User: W106 stands out on this target's surface: a large aromatic residue on a helix. What faces it in the starting minibinder, and which mutations suit the site? The target is an IrrE N-terminal-like domain-containing protein from Alphaproteobacteria.
Target sequence: MIDQATDAFEAPQPTNLLKTSVFNIAENIANQLNYQLDGDVKSVIEHIGGKVLVKDFWAERGKEDGSLIVRSQNDFLVYIPSDTSPLRDTFTMAHELGHYVLHYLWPLQVQKRVPFKLKATRYGSDRAEWEANWFASAFLMPEAEFKKTAIRVKSIGQLASEFGVSSQAASIRAKALDINVGD
Starting binder: MKKSYEKLYEEMLKERISKFLKNFKKFYKKHGDKFKKNGEDREIFSKMLLKFIELFFFYVYFEEKKER

Predicted complex (target, then binder):
Amino acid sequence: MIDQATDAFEAPQPTNLLKTSVFNIAENIANQLNYQLDGDVKSVIEHIGGKVLVKDFWAERGKEDGSLIVRSQNDFLVYIPSDTSPLRDTFTMAHELGHYVLHYLWPLQVQKRVPFKLKATRYGSDRAEWEANWFASAFLMPEAEFKKTAIRVKSIGQLASEFGVSSQAASIRAKALDINVGD
Amino acid sequence: MKKSYEKLYEEMLKERISKFLKNFKKFYKKHGDKFKKNGEDREIFSKMLLKFIELFFFYVYFEEKKER
């Protein structure tokens, strides 16, 4: 019996999916939703029942301390810090979307878990955080478009700029896809 | 025998996913801007999205079984 578990928030549990499987999931969602919704991750979140909120230092006292709160399917909140750049905010939103998809929807739909509530913070399971980062990377930099652009540009910096991500994020994605830029 | 059965199931899932995506793209092109702001149409969009995710999750699940 798990009636009491439905009122408590759980931390993300890793899917243990292969990195390439996480990439595949993220890219397919991005290709269908980003293309249809003009490539704005905030718009994607809002269309599937999420809300993006900025953490207000005074408003967050004693209430909620997670970066993602999922109350039910199609009812979730993504919190972004008030002191970050737009590039950082974009990656944060994609990361939290990754938690919703991989650590909420996957357990419900594949593992047939009874409905639960999820609270994701950046201090959870190492593996669950890797999976969310893999999701975010592939969601923002889908392989086909990333490879096309990588052929055309001369540097990691130019590649990163084309996708609206940091040079570090683009470099990690390039390494994951075995791509050389400017060589 | 097992290889043949798994191959047929995989092809079935790919076909269902492809058919769903074609219908989803048609639906979105006709109603996209409207259901961004309309609660009832947004509910239809959310249900279609959840179905897509479910089908794709099972495709990935079976692909991972084959690799292991």

Advisor: In the starting model, the binder's F57 and Y61 pack against the target's W106. F57 also reaches I25, V101, L105, Q109 and V110. Farther along the same binder helix, E64 contacts L17, L18 and S21. Nobody has made or tested any of these binders; the structures and the effects on binding are all computed.

User: Take S46→K + L49→M, on the binder's second helix near the target's I48.

Advisor: This design scores above the parent, so both mutations are carried forward. S46 makes only slight contact with H47, I48 and N74, while K46 packs against I48. M49 keeps L49's contacts with L33 and I48. The longer lysine side chain may help, but the pair was not separated.

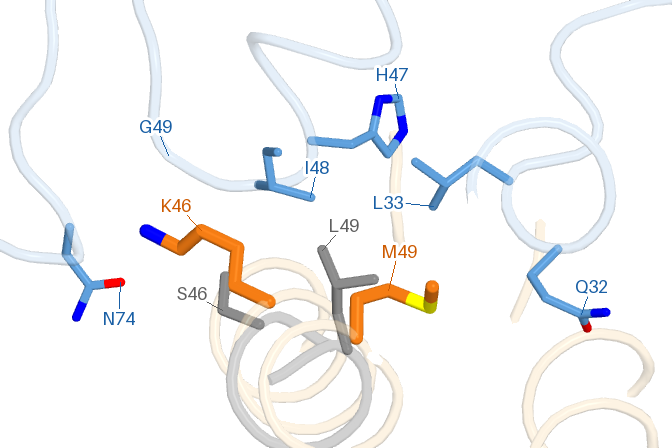
Binder mutations S46→K and L49→M, old side chains in gray and new ones in orange, near target residues L33, H47 and I48 in blue. The close-ups each come from a single predicted structure, whose polar contacts are dashed; the text follows the consensus of the predictions, so the two can differ.

User: Next, F52→L + F57→Y. F52 sits against the target's N28 and Q32.

Advisor: Together they are expected to hurt binding badly, and the parent stays. F57 fills the greasy site around W106, but the model places neither new side chain with confidence. Losing an aromatic ring at 52 or adding a polar hydroxyl at 57 could matter; this design can't say which.

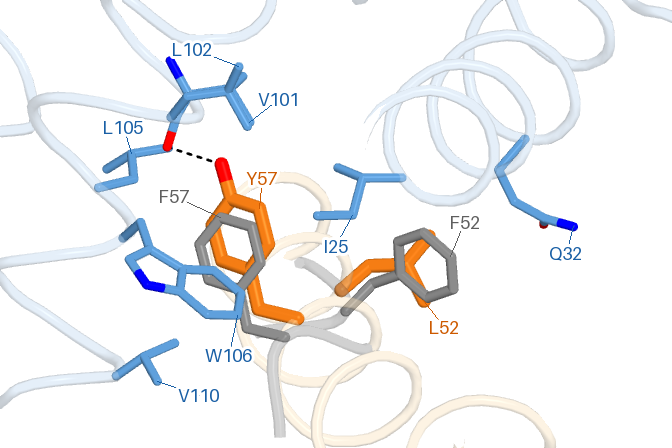
Binder mutations F57→Y and F52→L, with target residues I25, Q32, L105 and W106.

User: And F57→M + E64→R, which touches both the W106 site and the far end of the helix?

Advisor: Computed to be unfavorable, so the parent is kept. E64 packs on the target's L17, L18 and S21, and its side chain hydrogen-bonds to S21 and to the backbone of L18. Arginine reverses that charge, a plausible problem, but neither replacement has a reliable modelled position and the two effects can't be split.

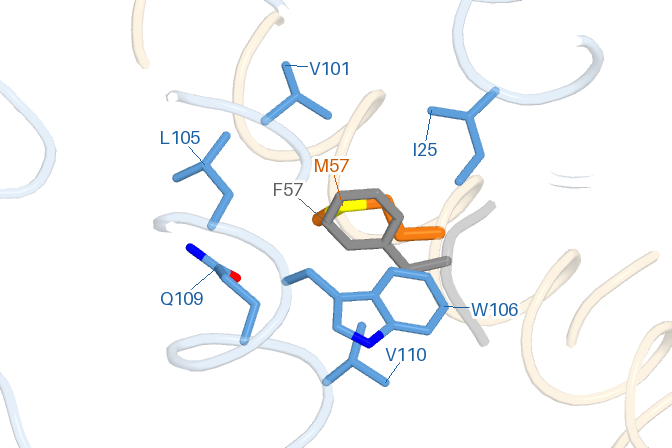
Binder mutation F57→M, with target residues I25, V101, L105 and W106.

User: What about F56→L alone? F56 packs on the target's N24, I25 and N28.

Advisor: The model scores it above the parent, and L56 is carried forward. Leucine keeps I25 and N28 but gives up N24, while M49 gains contact with Q32. A smaller greasy side chain seems to be enough here, though the contacts alone don't fully explain the gain.

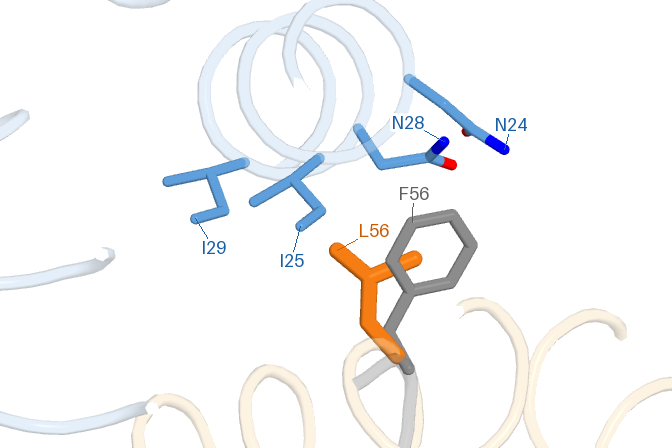
Binder mutation F56→L, with target residues N24, I25, N28 and I29.

User: Now F57→W + E64→G.

Advisor: Much less likely to bind, by the model; the parent is unchanged. Tryptophan is aromatic but bulkier than F57, and glycine has no side chain to replace E64's hydrogen bonds. Either could be costly. Neither position is modelled confidently, so the blame remains shared.

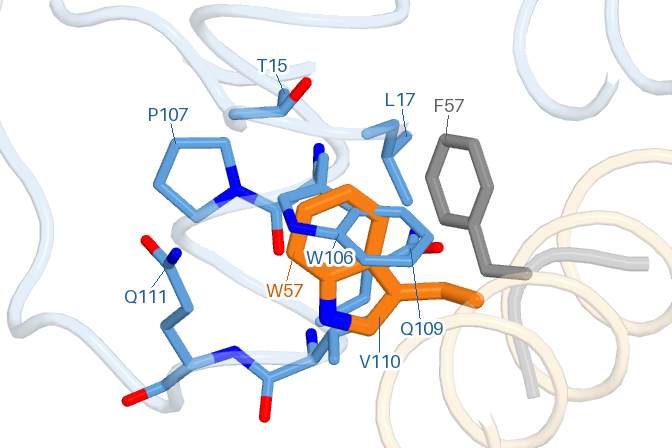
Binder mutation F57→W laid onto the earlier design's pose, with target residues L17, W106, Q109 and V110.

User: Then E64→L by itself, which leaves F57 alone.

Advisor: It scores far below the parent and is dropped. Here the change at 64 stands alone. Leucine is greasy like the target's L17 and L18, but it can't make the hydrogen bonds E64 makes to S21 and the L18 backbone. That loss is a likely reason, although the leucine's modelled placement is uncertain.

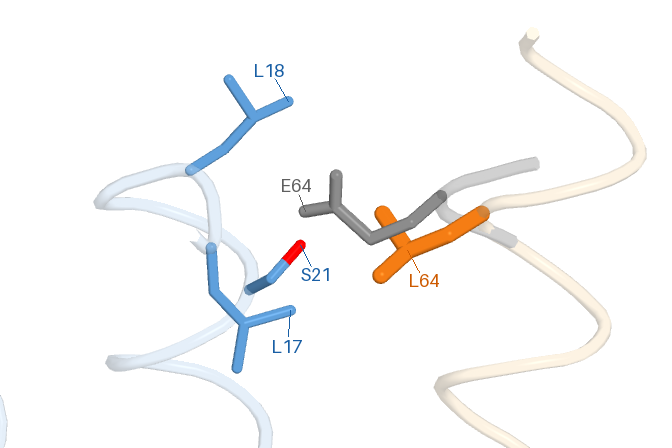
Binder mutation E64→L, with target residues L17, L18 and S21.

User: L50→H + F58→Q puts two polar side chains on the helix. L50 packs on the target's L105, and F58 on V110.

Advisor: The pair is expected to help, and both mutations join the parent. H50 still packs on L105, adds I48 and Q73, and hydrogen-bonds to N74 and Y100. Q58 has no lasting contact with the target. Histidine's ability to hydrogen-bond probably suits this more polar patch, but the share owed to Q58 is unknown.

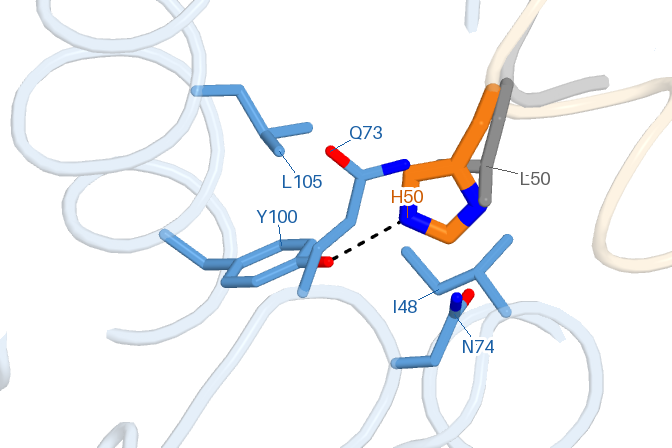
Binder mutation L50→H, with target residues I48, Q73, N74, Y100 and L105.

User: How does I53→Y + E64→F do? I53 packs on the target's I29 and L105.

Advisor: Computed to be strongly unfavorable; the parent holds. Phenylalanine lacks the acid group that E64 offers S21 and L18, which fits the drop seen with leucine. Tyrosine is also larger than I53, so it may contribute. The model is unsure where either new side chain goes.

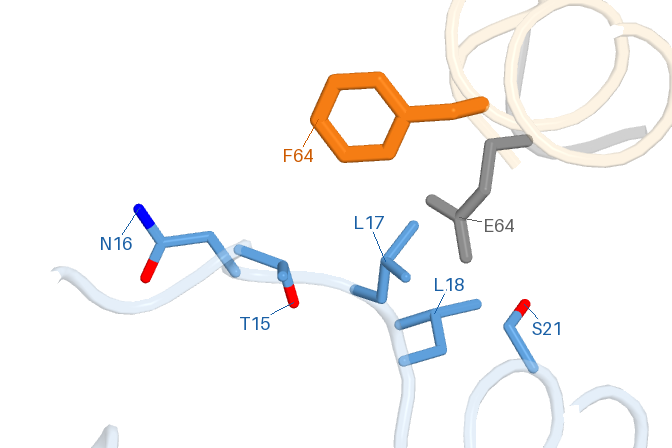
Binder mutation E64→F, with target residues L17, L18 and S21.

User: F57→Y was paired earlier. What happens when it is the only mutation?

Advisor: By the model, it is far less likely to bind, and F57 stays. Yet Y57 keeps every direct contact of F57 and even gains a hydrogen bond to the backbone of V101. Only V60's contact with W106 disappears. The contacts don't account for so large a drop; a cost for placing a polar hydroxyl in a greasy site is one possibility.

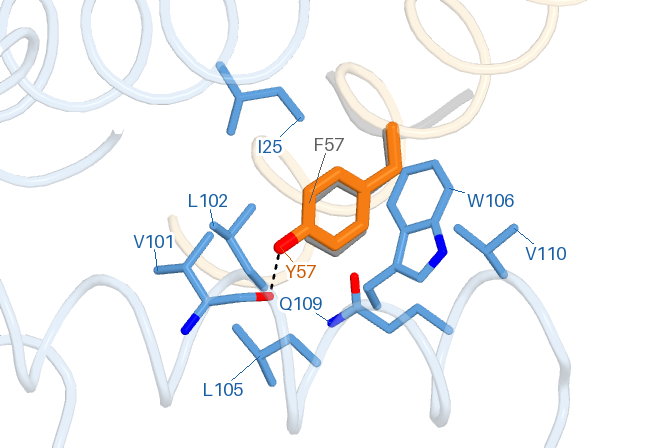
Binder mutation F57→Y, with target residues I25, V101, L105, W106 and V110.

User: Try I53→R + Y61→K, two positive charges on the contact face.

Advisor: Expected to hurt a great deal, so neither is kept. I53 sits against I29 and L105, and Y61 against W106 and V110, all largely greasy partners. Charged side chains are probably a poor match there. Neither is placed confidently, and the design doesn't show which one costs more.

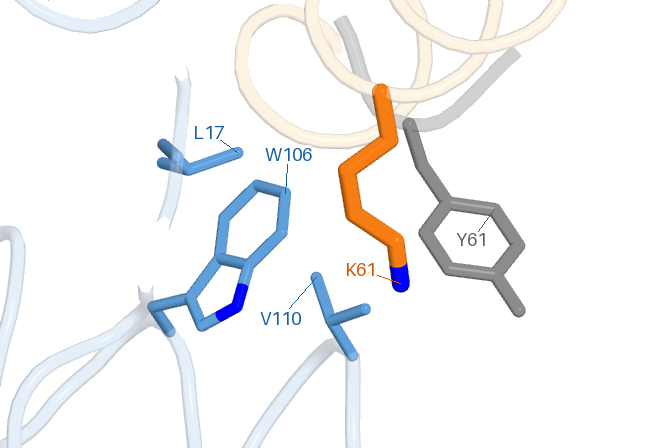
Binder mutation Y61→K laid onto the earlier design's pose, with target residues L17, W106 and V110.

User: And K46→T + V60→W? V60 packs on the target's I25 and W106.

Advisor: It falls far below the parent, which carries on unchanged. T46 still touches I48, and its side chain hydrogen-bonds to the H47 backbone. W60 loses W106 and packs on S21, N24 and I25 instead. Tryptophan's bulk may be the trouble, but the mutations were made together.

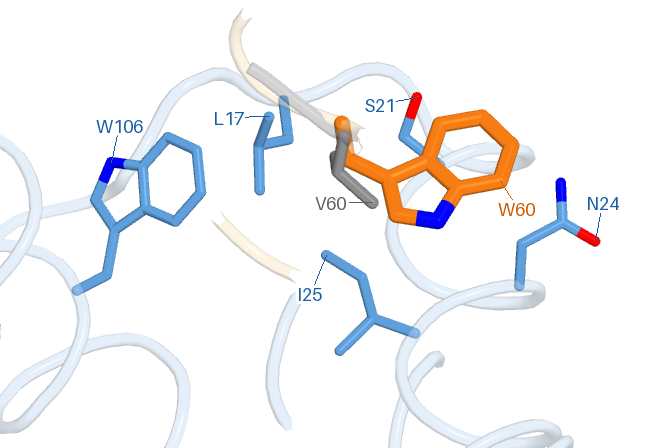
Binder mutation V60→W, with target residues S21, N24, I25 and W106.

User: Over on the binder's first helix, consider L21→Q + F24→Y.

Advisor: No real difference is predicted, so the parent is kept as it was. Q21 packs on the target's Q32, just as L21 does. Y24 moves from Q36 to Q32 and L33. M49 gains Q32 while F45 loses L37. This edge appears to tolerate polar groups.

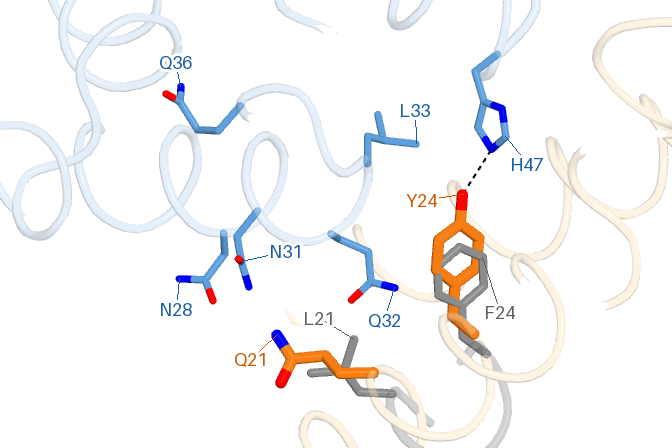
Binder mutations F24→Y and L21→Q, with target residues Q32, L33 and Q36.

User: F24→Y again, this time with E64→D.

Advisor: This pair scores above the parent and is carried forward. D64 keeps all of E64's contacts: L17, L18, S21 and both hydrogen bonds. Y24 stays on Q36. V60 trades W106 for S21. Keeping the acid group probably matters at 64, but the source of the gain isn't isolated.

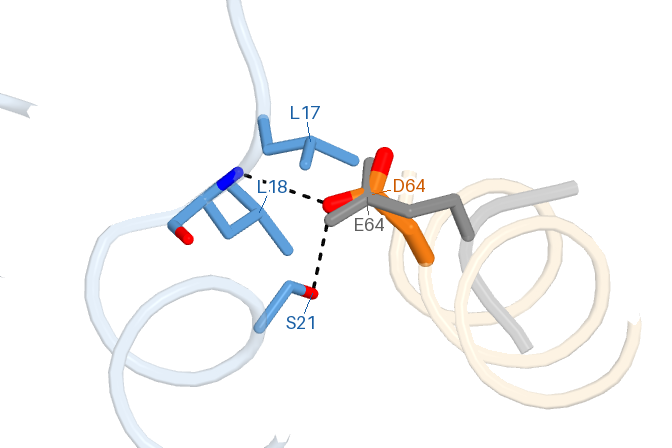
Binder mutation E64→D, with target residues L17, L18 and S21.

User: What if I53→M is combined with F57→Y?

Advisor: Computed to be far worse than the parent, and rejected. M53 keeps I29 but exchanges L105 for I48. Y57 again holds F57's contacts and adds the hydrogen bond to V101's backbone. Since F57→Y alone is already predicted to be very harmful, this design says little about methionine at 53.

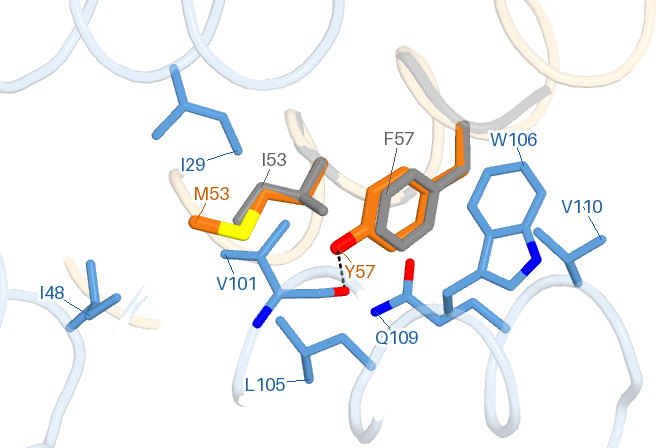
Binder mutations F57→Y and I53→M, with target residues I29, I48, V101, L105 and W106.

User: F35→L + F57→L, then: two rings replaced by leucine.

Advisor: The model considers it less likely to bind, and both phenylalanines remain. At 35, either side chain only grazes H47. At 57, leucine loses V101 and Q109, even as E54 gains a salt bridge with K112. The smaller, non-aromatic side chain at 57 may fill the site less well.

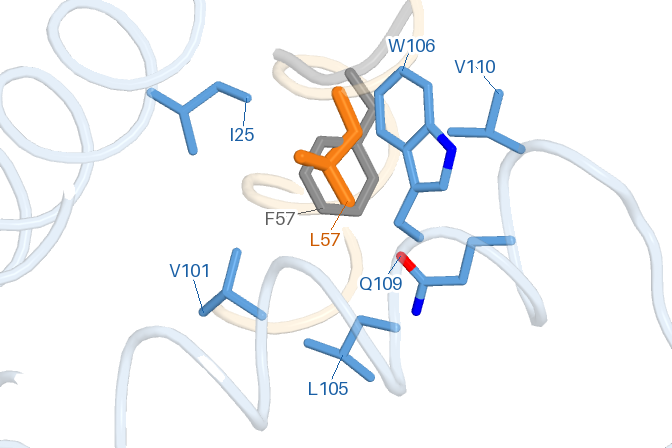
Binder mutation F57→L, with target residues I25, V101, L105, W106 and Q109.

User: F45→N, alone. In the parent, F45 has no stable contact with the target.

Advisor: Expected to help, so N45 enters the parent. It makes only a slight contact with H47, while Y28 gains L37. These changes are too small to explain the result firmly; perhaps a polar side chain simply suits a position where phenylalanine has no steady partner.

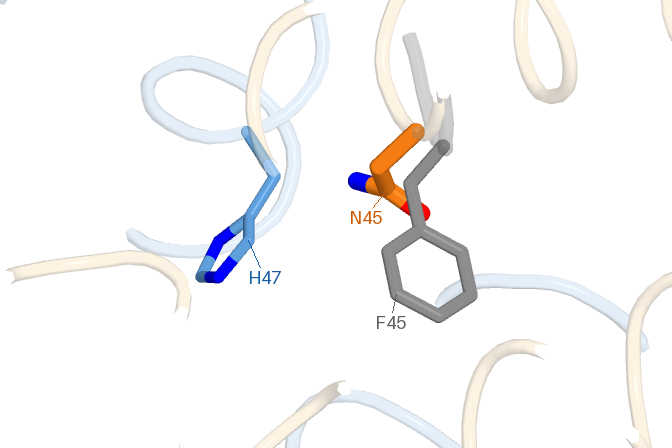
Binder mutation F45→N, with target residue H47.

User: And F52→W alone, against the target's N28, I29, Q32 and L33?

Advisor: It is predicted to be much worse, leaving F52 in place. W52 keeps N28, I29 and Q32 but loses L33; Y24 also loses L33, and F35 loses H47. Being aromatic is evidently not enough here, and tryptophan's larger size may disturb the neighboring contacts.

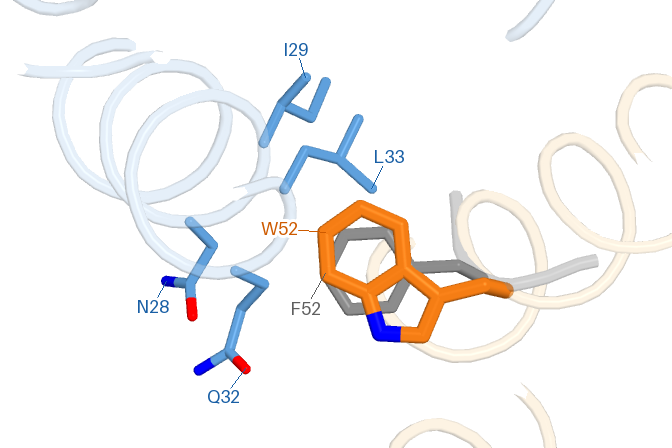
Binder mutation F52→W, with target residues N28, I29, Q32 and L33.

User: So which design is best overall, and what does this target want?

Advisor: The best is the parent that includes F45→N. It is predicted to be far better than the start, and carries F24→Y, F45→N, S46→K, L49→M, L50→H, F56→L, F58→Q and E64→D.
Final binder: MKKSYEKLYEEMLKERISKFLKNYKKFYKKHGDKFKKNGEDREINKKMMHKFIELLFQYVYFEDKKER

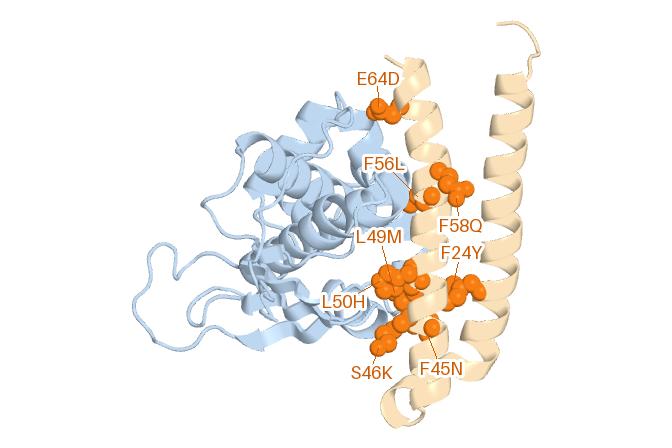
The whole final complex, with the target in pale blue, the binder in pale orange and the changed side chains as orange spheres.

Advisor: The predictions favor phenylalanine at 57, against the target's I25, V101, L105 and W106. Tyrosine alone is strongly unfavorable, and designs with methionine, tryptophan or leucine there also lose, though each carries a second mutation. F52 should stay too: tryptophan alone does badly, and leucine appears only in a losing pair.

Position 64 wants a short acidic side chain for S21 and the L18 backbone. Aspartate sits in a winning pair, leucine alone fails, and arginine, glycine and phenylalanine occur only in losing pairs. Leucine suits 56, near I25 and N28. Histidine at 50 looks promising beside Q73, N74 and Y100, as does lysine at 46 near I48, but both arrived with partners.

Avoid assuming that more bulk or another hydrogen bond will help: W52 and Y57 argue against it. Keeping I53, V60 and Y61 is the cautious choice, since their replacements were tried only in losing pairs. At the edge, polar side chains seem acceptable at 21 and 24, and asparagine is favored at 45.